# Nanobody edits against tRNA(adenine(34)) deaminase

Target, tRNA(adenine(34)) deaminase: MDKFMQAAIDQARQGLAAGGIPIGSVLVKDGQIVGVGHNRRVQDGDPITHAEIDCLRRAGRIGSYRGTTLYSTLMPCYLCAGAVVQFGIKRVLAGESQTFSGAREFMEHHGVEVIDLNLSECQTMMREFIAQKPELWYEDIGQL

Starting nanobody, numbered sequentially rather than by an antibody scheme: EVQLVESGGGLVQAGGSLRLSCVASGIINDRSILAWYRQPPGNERDWVATINGSSTYYADSVKGRFTVSRDNAKNTLYLQMNSLEPEDTATYYCWDLLRVIWGQGTLVTVSS

Modelled complex:
């Protein structure tokens, strides 16, 4: 298991344990984690703070996002992919895309290297959540 | 180079209690994100509990029975395990999320 993806999974589990959607992210620069986050729709009543957005917010003003790698337990959606492209993040590793295909092609079109790790742990975590709380998931992806 | 060393594992009867410790060779403080994981024999490593600042989080299987805590002065993470069940048998690992390091683990065996 990639150590940075393990850290993103831990963030997803913290989010789940607090009642939210189990998606986590970390931002890495020069081999160090500079931001962490998880989906906060439920915990904070904040529909736009997805894991990636929380991660970037907690990273703060690091000057430049160039040379960073974003790890997310789920393929980023269009909202989060927009932030990736806007800030010049050139490398994204996704834990899985089976439960949500996200905005992979959009990021790749803008020169982002996207690697899908296809991890069964990430897939199982999302499938179990969606089975238990499908309305929260469909709300988060705009499909209610 | 920071290292994490777990201790406190052992053999205990069902219904019993154990307290695990994880001592870091570096500073642990309120900005640390620290967790306990466990690996049952022949199975994958499972998340147990996390402490992040003053907040604590637990897997459903241990909620109400296990308590995670941190002593910053001693650079130590604790796991108080009560009402132990045979299903709690595993090697327990501590995890420092920001440093991306694991301890070497301590074995807990719960006999029926």
């Amino acid at each position: 298991m990639d150590k940075f993806m393990q850290a993103a999974i831990d963030q997803a589990r913290q989010g789940l344990a607090a009642g939210g959607i189990p998606i986590g992210s970390v931002l890495v620069k020069d081999g160090q984690i500079v931001g962490v986050g998880h989906n906060r729709r439920v915990q904070d009543g904040d529909p736009i703070t997805h894991a990636e957005i929380d991660c970037l917010r907690r990273a703060g003003r690091i000057g430049s996002y160039r040379g960073t790698t974003l790890y997310s337990t789920l393929m980023p959606c269009y909202l989060c992919a927009g932030a990736v492209v806007q800030f010049g993040i050139k490398r994204v590793l996704a834990g899985e895309s089976q439960t949500f295909s996200g905005a992979r092609e959009f990021m790749e079109h803008h020169g982002v290297e996207v690697i899908d790790l296809n991890l069964s742990e990430c897939q199982t975590m999302m499938r179990e959540f969606i089975a238990q709380k499908p309305e929260l998931w469909y709300e988060d992806i705009g499909q209610l | 180079e920071v290292q994490l060393v777990e201790s406190g594992g052992g053999l205990v009867q069902a219904g019993g209690s154990l307290r695990l410790s994880c001592v870091a060779s570096g500073i642990i403080n309120d900005r640390s994100i620290l967790a306990w994981y466990r690996q049952p024999p022949g199975n994958e490593r499972d998340w147990v509990a996390t402490i992040n600042g003053s907040s604590t989080y637990y897997a459903d299987s241990v909620k109400g029975r296990f308590t995670v805590s941190r002593d910053n002065a001693k650079n130590t993470l604790y796991l108080q395990m009560n009402s132990l069940e045979p299903e709690d048998t595993a090697t327990y690992y501590c995890w420092d999320l920001l440093r991306v390091i694991w301890g070497q683990g301590t074995l807990v065996t719960v006999s029926s």

All structures and effects on binding described here were computed by structure prediction, and none was measured in a laboratory.

## Aliphatic side chains of CDR1 and CDR3

The first design changed Ile33 to Met in the nanobody's CDR1, and predicted binding was greatly reduced. The isoleucine had only grazed target Gln11, Gln14 and Val36, and with methionine the nanobody could not be placed on the target with confidence. Such faint contacts did not explain so large a loss, although a longer, more flexible side chain may have supported the loop less well.

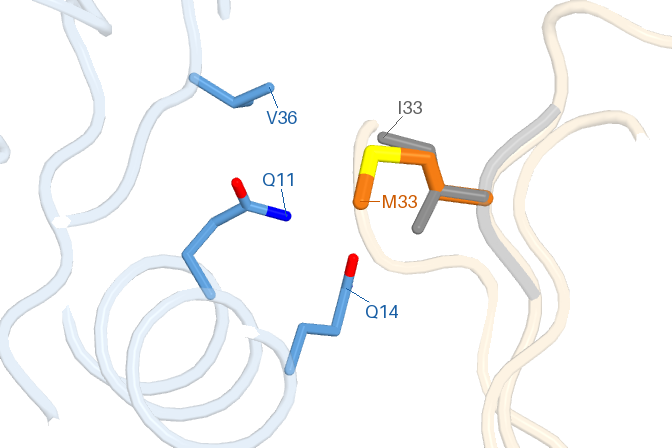
Nanobody Ile33 to Met, laid onto the earlier pose near target Gln11, Gln14 and Val36, with the old side chain gray, the new one orange and target residues blue. In every panel, a dashed line is a polar contact in that particular model; the text follows the consensus of the predictions, so the two can differ.

With Leu98 to Ile in CDR3, the nanobody was predicted to bind far worse than the starting design. Leu98 had been in marginal contact with the target's strand residues Ile33 and Val36, and the variant gave no reliable complex. Isoleucine branches closer to the backbone than leucine, so the cost may have lain in loop shape more than in lost contact.

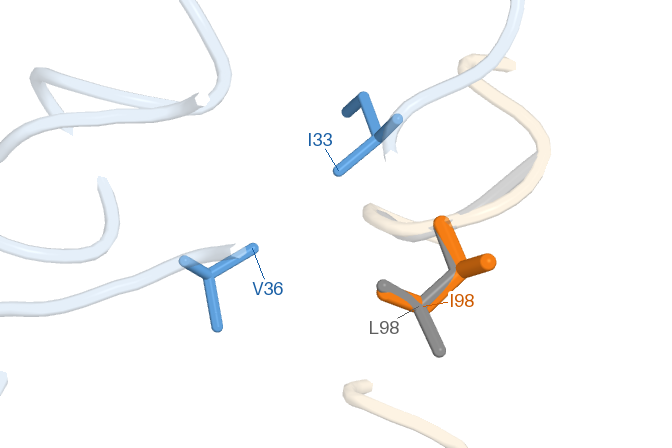
Nanobody Leu98 to Ile beside target Ile33 and Val36.

The same exchange one residue earlier, Leu97 to Ile, sharply reduced predicted binding. Leu97 had rested against Ala7 and Asp10 on a target helix, whereas the variant had no dependable binding mode. Because the two side chains are alike in size and hydrophobicity, the result suggested that shape mattered here. The starting sequence remained the working design.

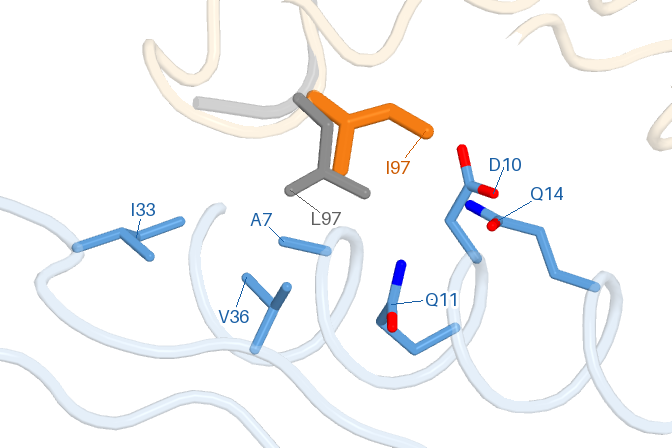
Nanobody Leu97 to Ile, overlaid on the earlier pose among target residues including Ala7, Asp10 and Gln11.

## CDR2 position 52

Changing Asn52 to Glu in CDR2 improved predicted binding, and this variant became the working design. The asparagine had formed a hydrogen bond with target Gln14, while the glutamate made a salt bridge with Arg58, in another helical stretch of the target. Its extra methylene and negative charge probably let it reach and pair with the positive arginine.

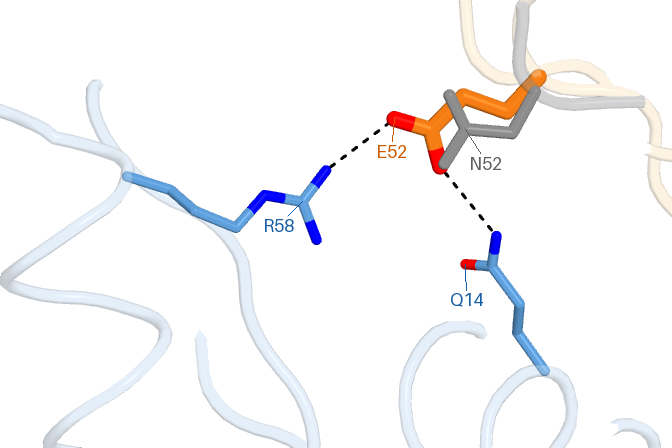
Nanobody Asn52 to Glu with target Gln14 and Arg58.

## CDR3 and the target's N-terminal helix

On the Glu52 background, Val100 to Asp in CDR3 was predicted to bind much worse. The valine had lain against target Lys3 and Phe4, and the aspartate variant could not be positioned reliably. Although a nearby lysine could in principle pair with an acid, placing a carboxylate against the phenylalanine ring probably cost more than any such pairing returned.

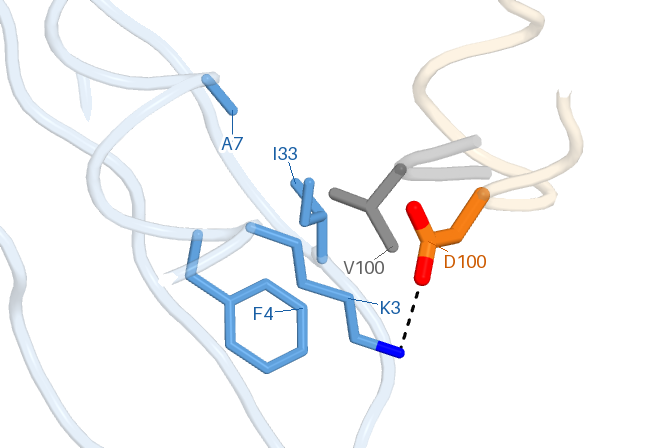
Nanobody Val100 to Asp near target Lys3, Phe4, Ala7 and Ile33.

Val100 to Trp also reduced predicted binding by a wide margin. No credible complex emerged to replace the one in which valine met target Lys3 and Phe4. Tryptophan offers ample nonpolar surface, so the likely difficulty was fitting its large indole into a space suited to a compact residue.

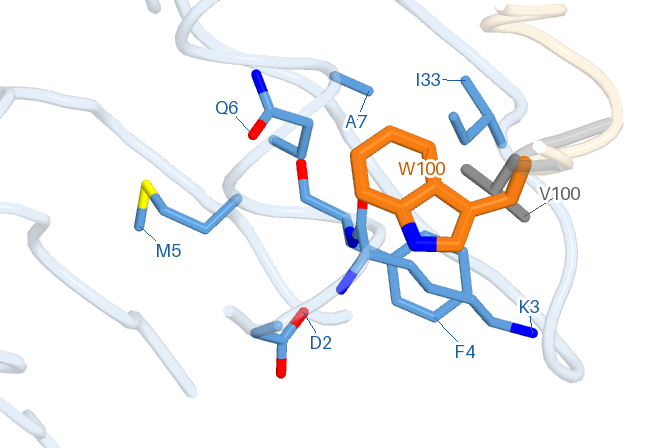
Nanobody Val100 to Trp, superimposed on the earlier pose beside target Asp2 through Ala7 and Ile33.

Next came Leu97 to Lys, which left predicted binding far below that of the working design. Leucine's contacts with target Ala7 and Asp10 gave way to an uncertain placement. Lysine might have complemented the aspartate, but it appeared that this position needed close nonpolar packing more than an opposite charge.

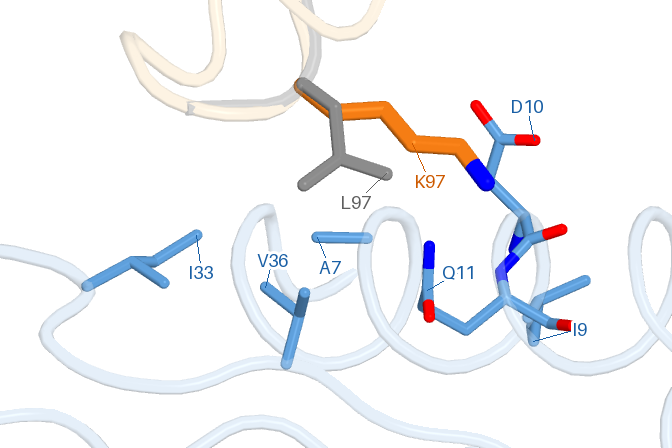
Nanobody Leu97 to Lys, laid onto the earlier pose near target residues including Ala7, Asp10 and Val36.

The design with Val100 to Thr was predicted to bind better, and the edit was carried forward with Glu52. Threonine kept valine's contacts with target Lys3 and Phe4 and also met target Ile33, as valine had in the starting complex. It has nearly the same shape as valine, with a hydroxyl replacing one methyl. That may have preserved the fit while suiting a partly exposed site, though no new hydrogen bond to the target was seen.

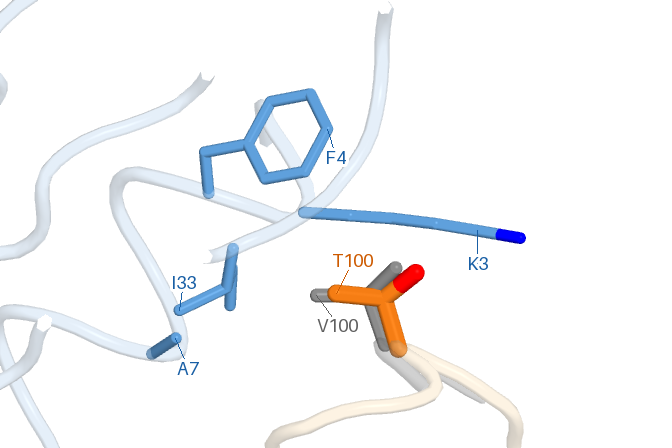
Nanobody Val100 to Thr with target Lys3, Phe4, Ala7 and Ile33.

Thr100 to Pro reduced predicted binding relative to this new working design. Proline touched the same target residues, Lys3, Phe4 and Ile33, so the contacts did not account for the difference. Its ring restricts the backbone and removes an amide hydrogen, either of which might have disturbed CDR3.

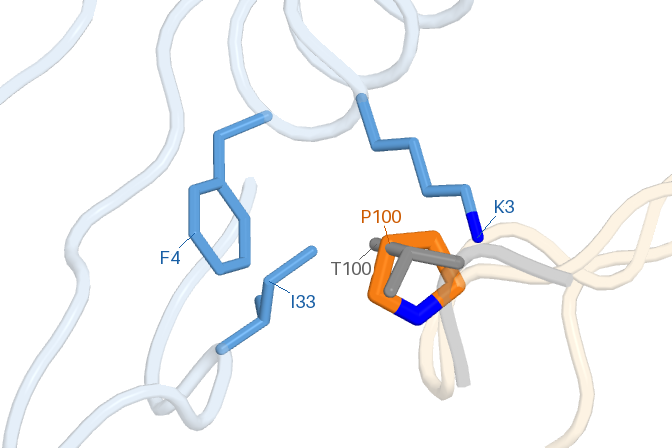
Nanobody Thr100 to Pro beside target Lys3, Phe4 and Ile33.

After the edit Thr100 to Glu, predicted binding was greatly reduced. Threonine had fitted against target Lys3, Phe4 and Ile33, but glutamate yielded no trustworthy arrangement of the two proteins. Together with the aspartate result, this suggested that the largely nonpolar patch tolerated negative charge poorly at either side-chain length. Thr100 was retained.

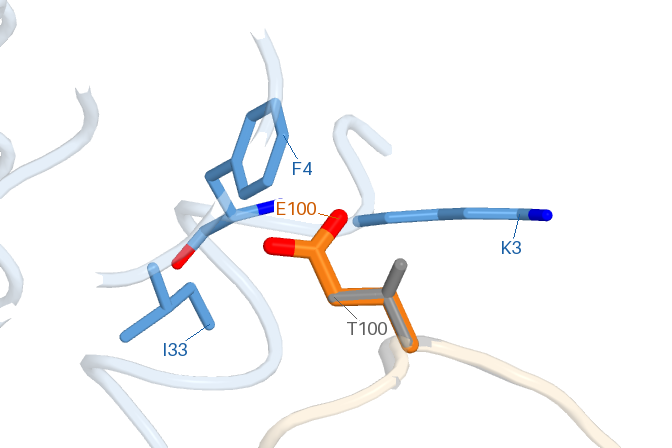
Nanobody Thr100 to Glu, overlaid on the earlier pose with target Lys3, Phe4 and Ile33.

## The CDR2 tyrosines

Tyr58 to Val left predicted binding essentially unchanged, and the edit was not kept. Both side chains merely brushed target Ala17. Elsewhere, nanobody Trp47 gained contact with that alanine and nanobody Leu98 with target Ile33, without evident benefit. Position 58 seemed peripheral enough for its aromatic ring to be dispensable.

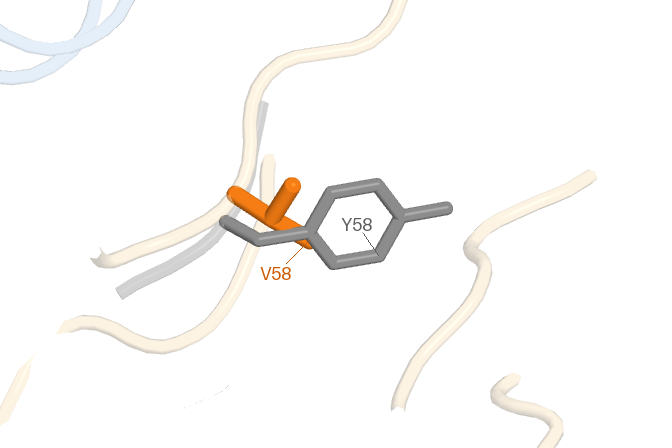
Nanobody Tyr58 to Val, with no target residue close enough to be drawn.

At the adjacent position, Tyr57 to Glu gave a design predicted to bind far worse. The tyrosine had covered target Gln14 and Ala17, and the variant's placement was unreliable. A broad ring can lie over the shallow surface that alanine leaves on a helix, and a flexible, charged glutamate was presumably a poor substitute.

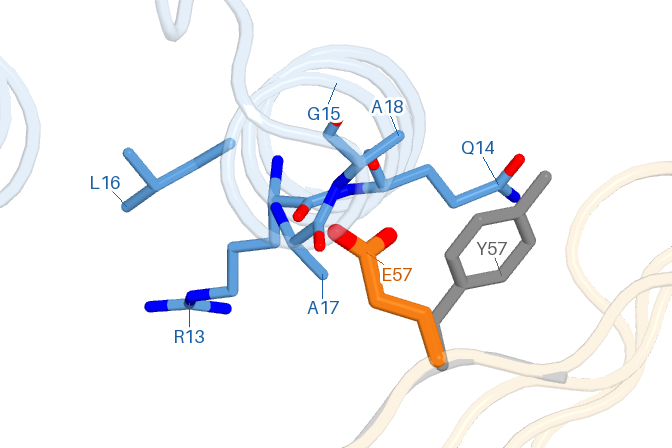
Nanobody Tyr57 to Glu, superimposed on the earlier pose along target Arg13 through Ala18.

## Positions near target Asp10 and Gln14

In CDR3, Leu97 to Arg strongly reduced predicted binding. Where leucine had sat against target Ala7 and Asp10, arginine produced no convincing complex, and thus no evidence of a salt bridge to the aspartate. As with lysine, a long cationic side chain seemed ill suited to the site.

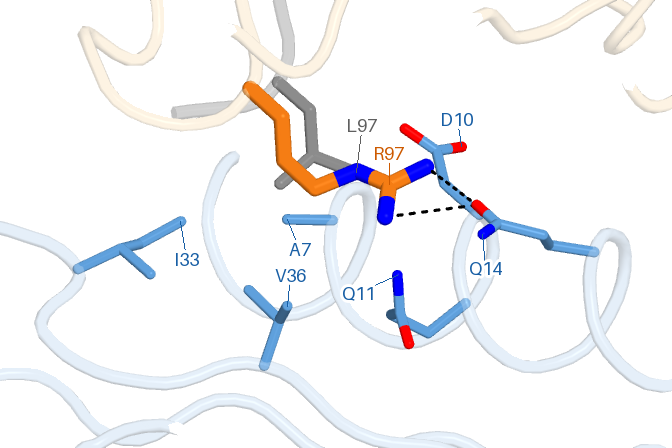
Nanobody Leu97 to Arg among target residues including Ala7, Asp10, Gln11 and Gln14.

The design carrying Leu97 to Phe was likewise predicted to bind much worse. Phenylalanine kept the position hydrophobic, yet the fit against target Ala7 and Asp10 could not be reproduced with confidence. Taken with the isoleucine variant, this implied that hydrophobicity alone was insufficient, and the rigid ring may have been too bulky.

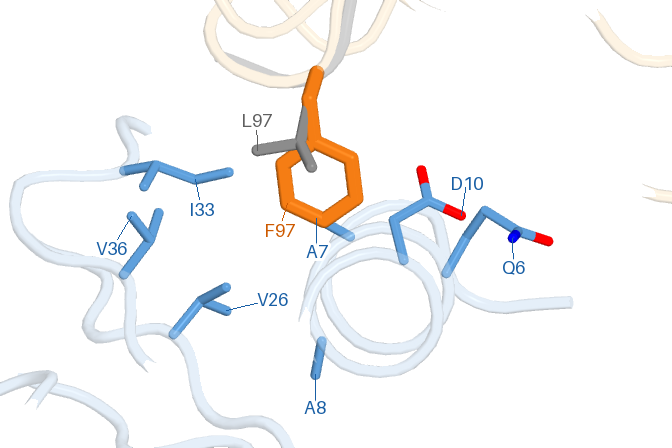
Nanobody Leu97 to Phe, laid onto the earlier pose near target residues including Ala7, Asp10, Ile33 and Val36.

Thr50 to Ala in CDR2 greatly improved predicted binding and joined Glu52 and Thr100 in the working design. Thr50 had hydrogen-bonded to target Asp10 in the starting complex, but by this stage it only skimmed target Gln14, as did the alanine.

The contact changes lay elsewhere. Nanobody Ile33 now met target Val36, nanobody Trp47 met target Ala17, and nanobody Leu98 met target Ile33, while framework Tyr37 lost a packing contact with target Asp10. A smaller residue at position 50 may have let the surrounding surfaces settle together. However, the Trp47 and Leu98 contacts had also appeared with Tyr58 to Val, to no advantage, so those two could not by themselves explain the gain.

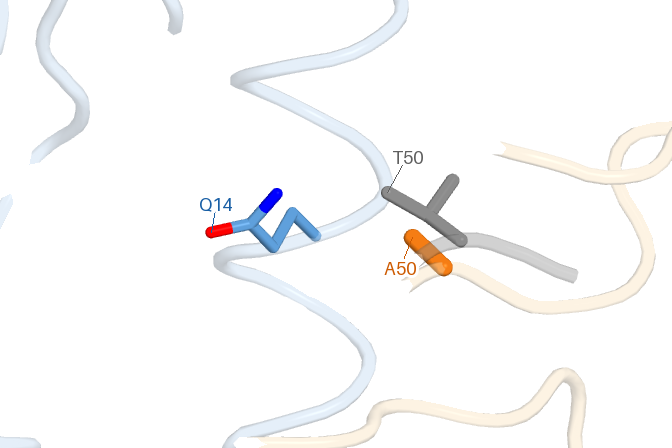
Nanobody Thr50 to Ala beside target Gln14.

Against this working design, Leu97 to Ser caused a large reduction in predicted binding. Leucine had still been lodged against target Ala7 and Asp10, and the serine variant had no well-defined position on the target. The small polar side chain probably left unfilled the space that leucine had occupied, and the edit was discarded.

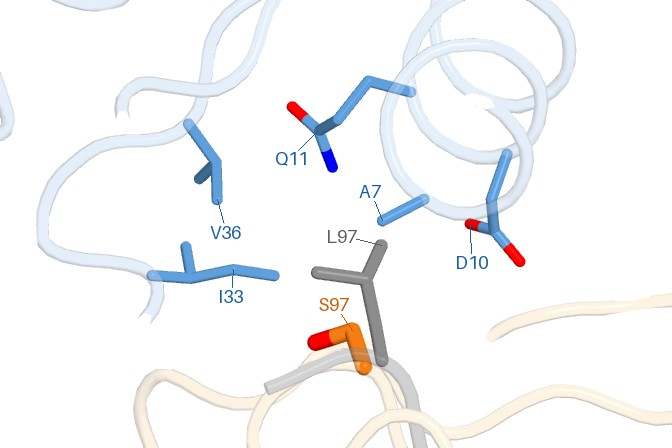
Nanobody Leu97 to Ser, overlaid on the earlier pose with target Ala7, Asp10, Gln11, Ile33 and Val36.

## The whole interface

The best design combined Thr50 to Ala, Asn52 to Glu and Val100 to Thr. It was predicted to bind far better than the starting nanobody, and its interface was modelled with confidence.

Final sequence: EVQLVESGGGLVQAGGSLRLSCVASGIINDRSILAWYRQPPGNERDWVAAIEGSSTYYADSVKGRFTVSRDNAKNTLYLQMNSLEPEDTATYYCWDLLRTIWGQGTLVTVSS

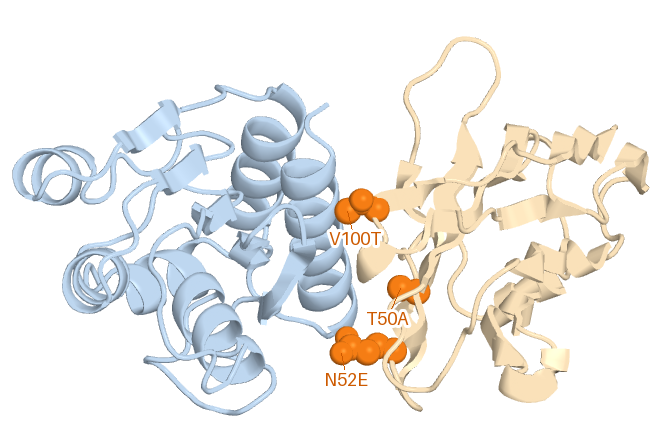
The final complex, with the target pale blue, the nanobody pale orange and the side chains that differ from the start shown as orange spheres.

Most contacts ran along the target's N-terminal helix. From CDR3, Thr100 met target Lys3 and Phe4, Trp95 met Gln6 and Ala7, and Leu97 met Ala7 and Asp10. Farther along, CDR2 Tyr57 lay against target Gln14 and Ala18. The framework also took part: Tyr37 hydrogen-bonded to target Gln6 and Asp10, Trp102 touched Gln6, and Trp47 covered Arg13 and Ala17. Tyr37 and these three tryptophans were never edited, so their importance rested on contacts alone. Beside the helix, nanobody Ile33 and Leu98 reached target Val36 and Ile33, respectively, and nanobody Glu52 paired with target Arg58.

For this target, the predictions favored closely fitted aliphatic and aromatic side chains on the binder: leucine at 97 above every alternative tried, along with isoleucine at 33, leucine at 98 and tyrosine at 57. They also favored a small alanine at 50, a glutamate at 52 within reach of target Arg58, and a compact, uncharged, beta-branched residue at 100, preferably threonine. Position 58 accepted either tyrosine or valine. The predictions disfavored acids at 57 and 100, tryptophan or proline at 100, and basic residues at 97 despite the nearby aspartate. They also weighed against seemingly conservative hydrophobic exchanges at 33, 97 and 98.